# Side-chain choices for a minibinder against a MORN repeat protein

This site on a MORN repeat protein poses a mixed chemical problem. Tyrosines and aliphatic side chains, many on loops, lie among acidic and basic groups, so a binder has to cover nonpolar surface while accommodating the charges beside it.

Target sequence: MLNDVLTKEYIIQNGLEFEECLEYGGPYGLGIVECADDGKEKLFTGLAYDVYENGNIECYFYVENGVKQGEYVEFYMDGNIKRISNMNRSAVEGYCVEFFQNGMKKHESECIAGREMTFKKYDEQGNIVEQKLELTEFDILYAEKFSSGLKK

Starting design, a helical minibinder of 89 residues: GIEVTVDPKKSIEESVKEMKKKVLASTESNDEILNKMGMFLKLLKKNAKNKKERKFVDFLLDKMLDLVQEGYTAKDIIDVLYAEAKKFN

Predicted structure:
Amino acid sequence: MLNDVLTKEYIIQNGLEFEECLEYGGPYGLGIVECADDGKEKLFTGLAYDVYENGNIECYFYVENGVKQGEYVEFYMDGNIKRISNMNRSAVEGYCVEFFQNGMKKHESECIAGREMTFKKYDEQGNIVEQKLELTEFDILYAEKFSSGLKK
Amino acid sequence: GIEVTVDPKKSIEESVKEMKKKVLASTESNDEILNKMGMFLKLLKKNAKNKKERKFVDFLLDKMLDLVQEGYTAKDIIDVLYAEAKKFN
């Protein structure tokens, strides 16, 4: 997981900077598009990224046919990892972890369709300061409606 | 029909509130309203005052896409977008 995080050099060589190269367009203006050589918009598939003012990567994410899909990684301005999450059709899905700038876990959660179902919050010393380990009745109904883990 | 405008002197929250009023009062079809909401969000992004606002509008675009994919109507979606805009700042 952490060992699979892309380097700055790889991201720049293989991805497109969102503010420079990409735009919202397509159906209802909600897809991520790039301008093709013929001047027409086409739905983007590939790696996208944002940068801080100092040129360091702020985040990177994958896009499939204009929709955020797969790994989404955020960095602090100094390049340390801030957050790792996964996108399914532009909504956070599965395990999400956020770190303090010192590399200790700050927050971790399990998400279904953008909803944080369970979580743990930590202080900088690694102590749990807040948590939700069990699903509420609403959470169960939500998971039944949207979860891929419900097996069709 | 809905006229898509953004007053550059207004906050994101104020702009979304005004768009909500237009959407809820509209007699246009669901598809027509969705197209205008997308146009509105792109214009809102163009008028964003800083990167924090631009990224927040990107979040609204992503939220709208998710809700469209789940089958929500334009009138339901604008309520959600306004609720998110109220939390901004």

Each step made two changes to the best design so far and was compared with it. All structures and outcomes were computed, and none was confirmed by experiment. Changes always refer to binder residues.

## 1. D58E + V68A

On helix 3, D58 lay against target Y24, and V68 against target Y28. The pair was predicted to be severely damaging. No reliable binding pose emerged, so the effects of a longer acid and a smaller nonpolar group could not be separated.

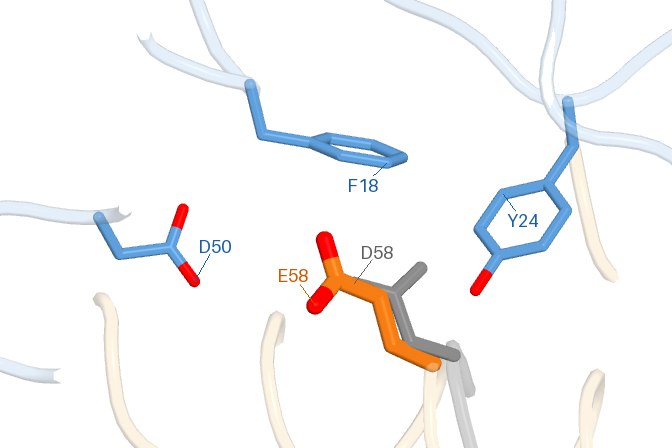
D58E is shown near target F18, Y24 and D50, with the old side chain gray, the new one orange and target residues blue. Each close-up shows one of several predicted models, with close polar atoms joined by dashes; a bond that most other predictions lack is treated as absent in the text.

## 2. L34H + D62R

L34 on helix 2 touched target Y28, while D62 on helix 3 hydrogen-bonded to target Y24 and formed a salt bridge with target K68. Predicted binding was far worse, and the binder could not be placed with confidence. Arginine may have been too long, or repelled by the target lysine.

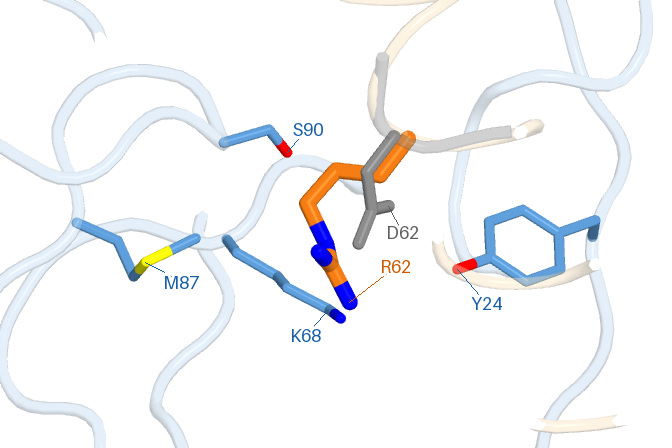
D62R is overlaid on the earlier design's pose beside target Y24, K68 and S90.

## 3. R54V + D62F

Both original helix 3 residues made salt bridges, R54 with target E19 and D62 with target K68. Replacing them was predicted to be highly damaging. The pose became uncertain, possibly through lost charge pairing or the bulk of phenylalanine.

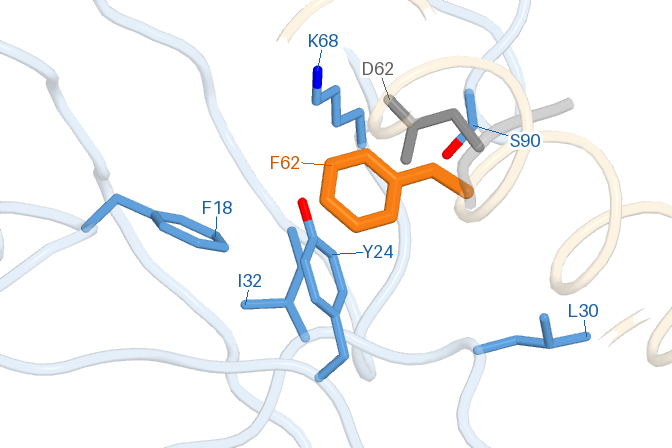
D62F appears with target Y24, L30, K68 and S90.

## 4. K42Y + L65V

K42 on helix 2 touched target Y24 and hydrogen-bonded to its backbone, while L65 on helix 3 covered target L30 and V67. This variant was predicted to bind far worse. Y42 found no lasting partner, and V65 kept leucine's neighbours while adding target S90. The shorter valine may have filled this nonpolar patch poorly, although it was not tested alone.

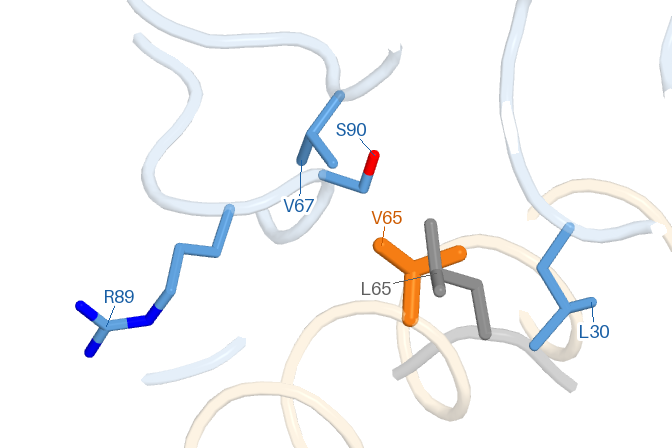
L65V is drawn with target L30, V67, R89 and S90.

## 5. D66N + D76E

D66 on helix 3 only grazed target R89, A91 and A113, and D76 on helix 4 had no consistent contact. The changes were predicted to be advantageous and were carried forward.

N66 hydrogen-bonded to the backbone of target R89, made a backbone hydrogen bond with target S90 and rested on target A91. E76 paired with target K152. Elsewhere, binder Q69 reached target V67, and binder Y72 met target K145. An amide can donate hydrogen bonds where a carboxylate cannot, which may have suited the target loop.

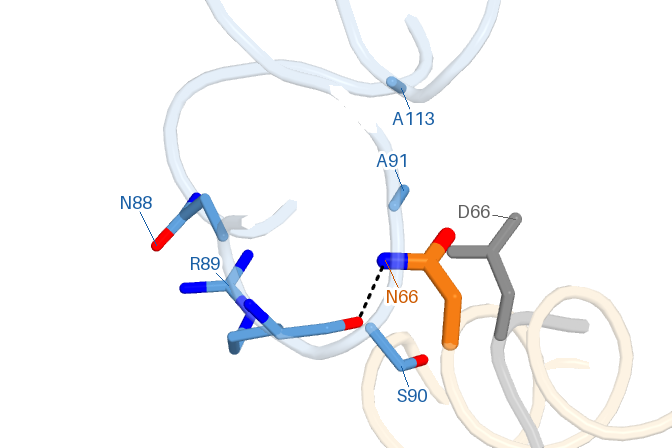
D66N is shown beside target R89, S90 and A91.

## 6. L34I + L67D

L34 contacted target Y28, and L67 on helix 3 contacted target F146. The variant was predicted to bind worse. I34 still met the tyrosine, but D67 scarcely reached the phenylalanine. A charged group was probably a poor substitute for leucine against that ring.

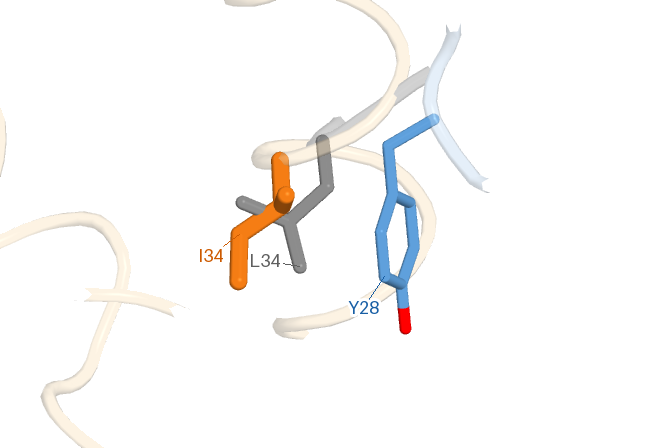
L34I appears next to target Y28.

## 7. D31L + N35Y

D31 and N35 on helix 2 both lay against target Y28, with D31 also hydrogen-bonding to it. The predicted damage was large. Both replacements still touched the ring, and binder Q69 gained a hydrogen bond to the backbone of target R89. Crowding at position 35 or loss of the D31 hydrogen bond could have contributed.

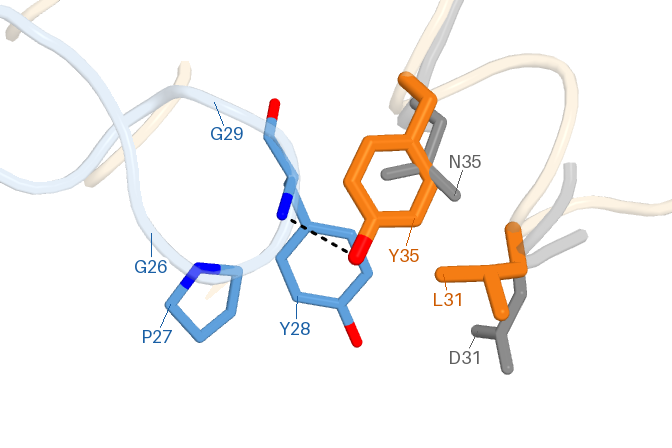
D31L and N35Y are shown with target G26, P27, Y28 and G29.

## 8. D62Y + L65M

In the best design so far, D62 engaged target K68 and S90, and L65 sat on target L30 and V67. Modelled binding fell sharply, leaving no dependable pose. As in steps 2 and 3, a large residue occupied position 62, suggesting limited room there, though each case included another change.

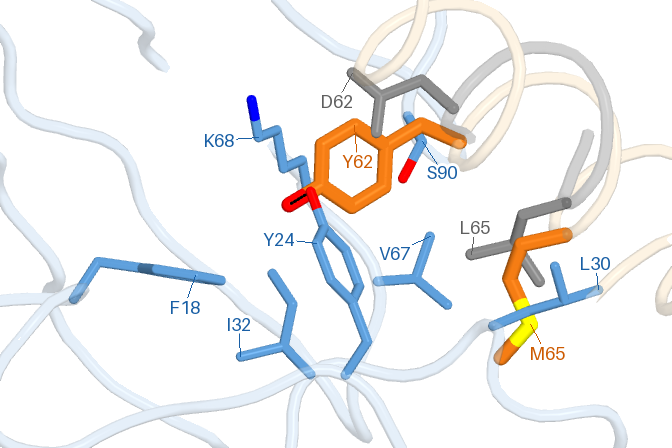
D62Y and L65M appear among target Y24, L30, V67, K68 and S90.

## 9. G38M + K63F

G38 on helix 2 lightly brushed target Y28 and L30, while K63 on helix 3 hydrogen-bonded to target Y142. The pair was predicted to bind much worse.

M38 reached target L30, and F63 had no stable partner. Binder D62 and L65 gained contacts, but binder D31 and L34 lost hold of target Y28. Putting a side chain where glycine had been may have pushed helix 2 away from that tyrosine.

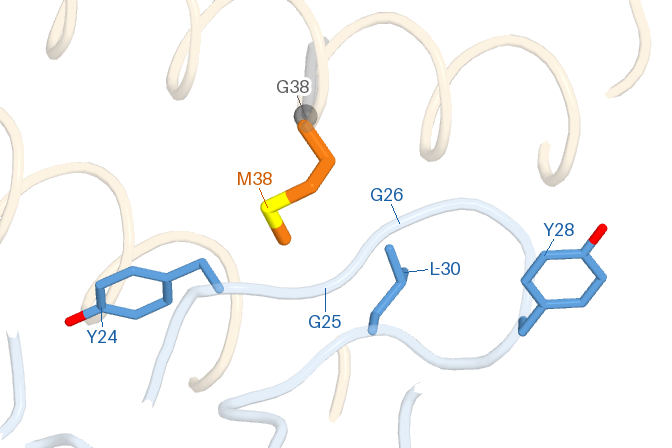
G38M is drawn near target Y24, Y28 and L30.

## 10. M64L + V68L

On helix 3, M64 touched target L30 and V68 touched target Y28. These conservative changes were predicted to be damaging. Both leucines kept the same partners, so the contacts did not explain the result.

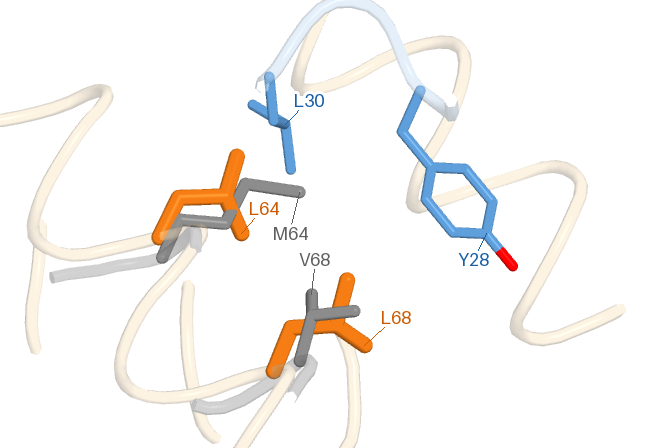
M64L and V68L are shown with target Y28 and L30.

## 11. G38I + K42I

G38 sat at the edge of target Y28 and L30, and K42 leaned on target Y24. Binding was predicted to be far weaker, with no trustworthy pose. Together with step 9, this suggested that position 38 had little space for a side chain.

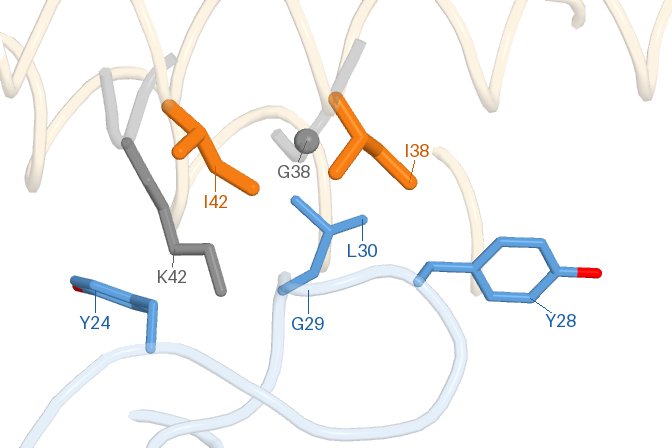
G38I and K42I appear beside target Y24, Y28, G29 and L30.

## 12. N35F + M64I

N35 rested against target Y28, and M64 against target L30. The changes were predicted to be strongly damaging. Both contacts persisted, while binder D62 lost its packing against target S90 and binder Q69 bonded to the backbone of target R89. As in step 7, a ring at position 35 may have fitted badly, though replacing M64 could also have mattered.

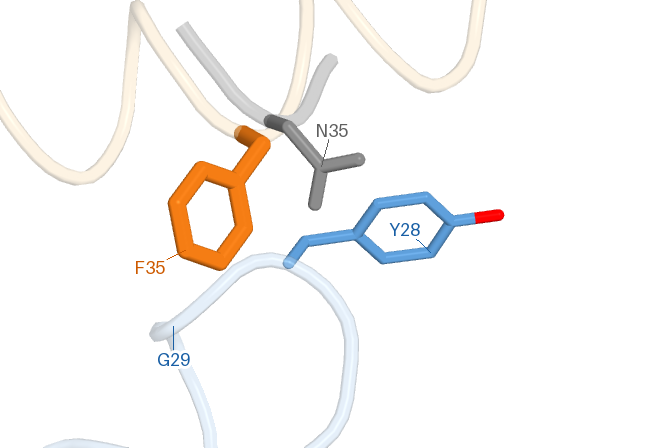
N35F is shown near target Y28 and G29.

## 13. K51D + E76D

K51 on helix 3 formed a salt bridge with target E58, as E76 did with target K152. The pair was predicted to be tolerated, with no clear gain, and was not kept. D51 now faced a like charge and D76 had no regular partner, implying that neither bridge contributed much.

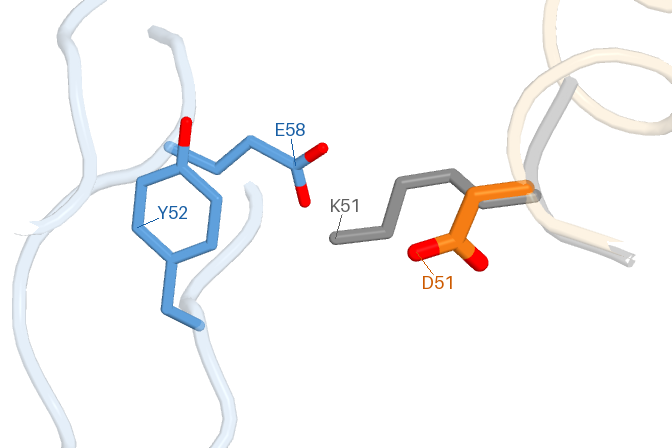
K51D is drawn with target Y52 and E58.

## 14. G71Y + E76Y

G71, in a loop, skimmed target K152, the salt-bridge partner of E76. Predicted binding was about the same, and the best design so far stood. Y71 only grazed target K151, and Y76 made no persistent contact. Losing the bridge again without cost pointed to D66N as the likelier source of the gain in step 5.

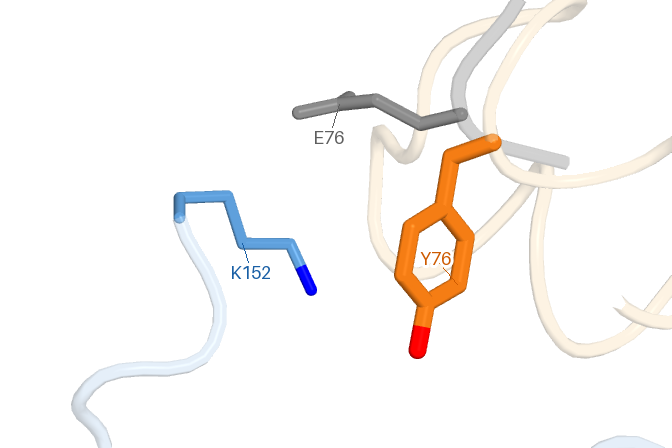
E76Y appears with target K152.

## 15. D62N + N66F

D62 contacted target K68 and S90, while N66 engaged the target loop from R89 to A91. The changes were predicted to be roughly neutral and were not retained.

N62 lost the salt bridge but kept its packing and backbone hydrogen bond, suggesting that size mattered more than charge there. F66 spread over target R89, A91, A113 and F146, perhaps making up for its lost hydrogen bonds with broader contact.

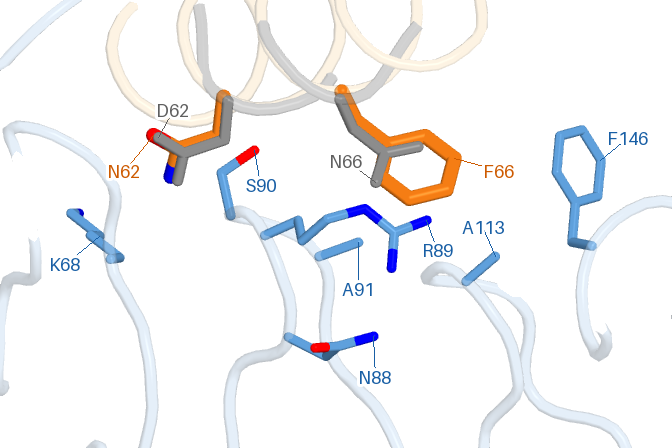
D62N and N66F are shown among target K68, R89, S90, A91 and F146.

## 16. K42F + Q69L

K42 touched target Y24, and Q69 on helix 3 touched target V67 and R89. The variant was predicted to bind better and became the best design so far.

F42 made no sustained contact, while L69 kept both partners. Binder D58 and D62 regained contact with target Y24, and binder K51 stopped packing against target E58. Leucine may have better matched the valine and the nonpolar stem of the arginine. K42 appeared dispensable, which cast more suspicion on L65V in step 4.

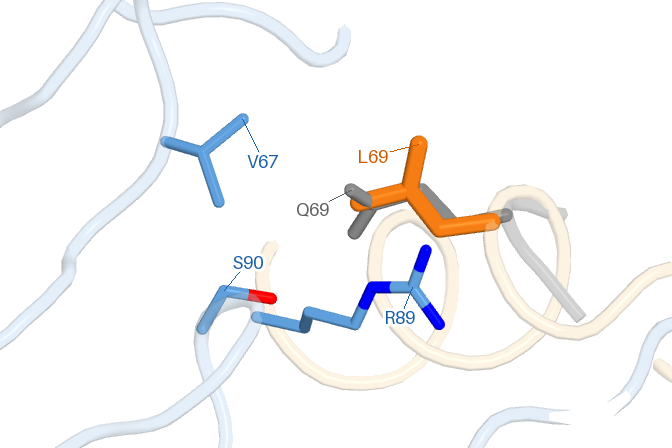
Q69L is drawn beside target V67, R89 and S90.

## 17. L61F + E70N

On helix 3, L61 lay against target Y24, and E70 formed a salt bridge with target R89. The changes were predicted to be advantageous, and both were kept.

F61 spanned target Y24 and L30, while N70 hydrogen-bonded to target R89 and touched target F146. Binder D58 traded packing on target Y24 for the hydrogen bond previously made by binder D62. Target E19 gained a salt bridge with binder K45, though it also lay near the like charge of D58. Wider nonpolar coverage may explain the gain, but neither change was isolated.

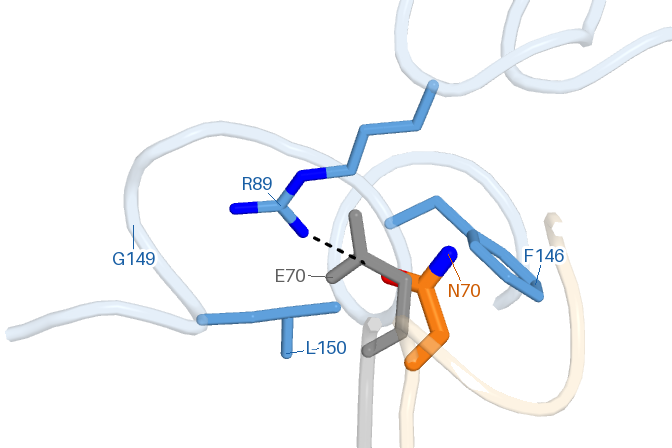
E70N appears near target R89, F146, G149 and L150.

## 18. D31G + L34Y

Both original residues contacted target Y28, D31 partly through a hydrogen bond. Predicted binding was essentially unchanged, and the pair was not adopted. G31 hardly reached the tyrosine, while Y34 lay against it. Either the hydrogen bond mattered little or the new ring compensated.

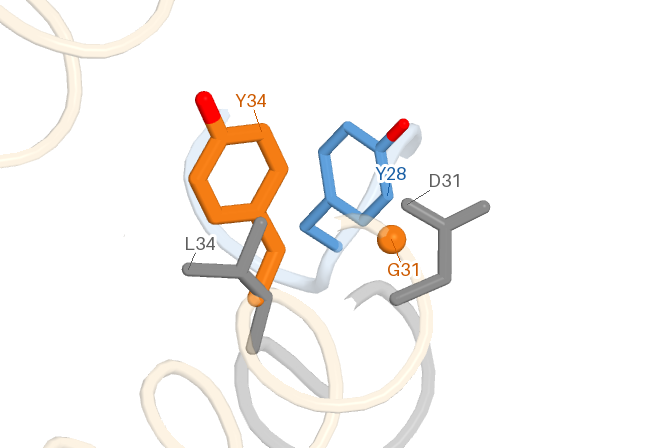
D31G and L34Y are shown with target Y28.

## The final design and what the target wants

The best design overall came from step 17 and carried K42F + L61F + D66N + Q69L + E70N + D76E. It was predicted to bind far better than the start, with a confidently modelled interface.

Final sequence: GIEVTVDPKKSIEESVKEMKKKVLASTESNDEILNKMGMFLFLLKKNAKNKKERKFVDFLFDKMLNLVLNGYTAKEIIDVLYAEAKKFN

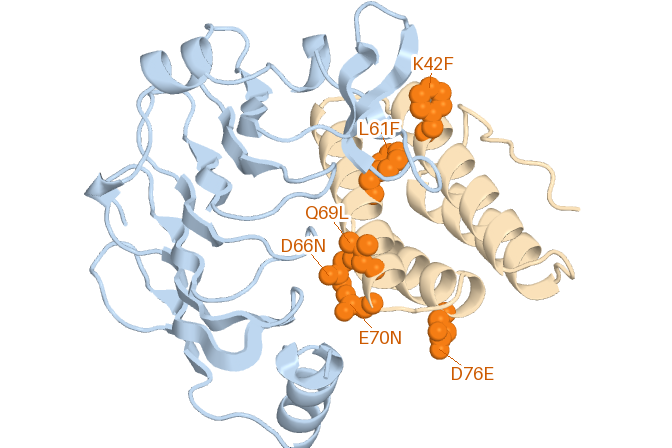
The final complex is shown with the target pale blue, the binder pale orange and side chains that differ from the start as orange spheres.

The predictions favored a nonpolar face on helix 3, with binder F61, M64, L65, V68 and L69 covering target Y24, Y28, L30 and V67. Helix 2 added contact with target Y28, where position 34 could be leucine or, alongside D31G, tyrosine. Compact polar residues suited the region around target K68, R89 and S90: aspartate or asparagine at binder position 62, and asparagine at 66 and 70, although phenylalanine was also tolerated at 66. Salt bridges from positions 51 and 76 seemed optional.

Because the changes came in pairs, warnings about single positions remain inferences. The predictions disfavored large residues at binder positions 38 and 62, aromatic rings at 35 and an acid at 67. Even conservative swaps at 64, 65 and 68 appeared only in variants predicted to bind worse, suggesting that this surface needs a close match in shape as well as nonpolar character.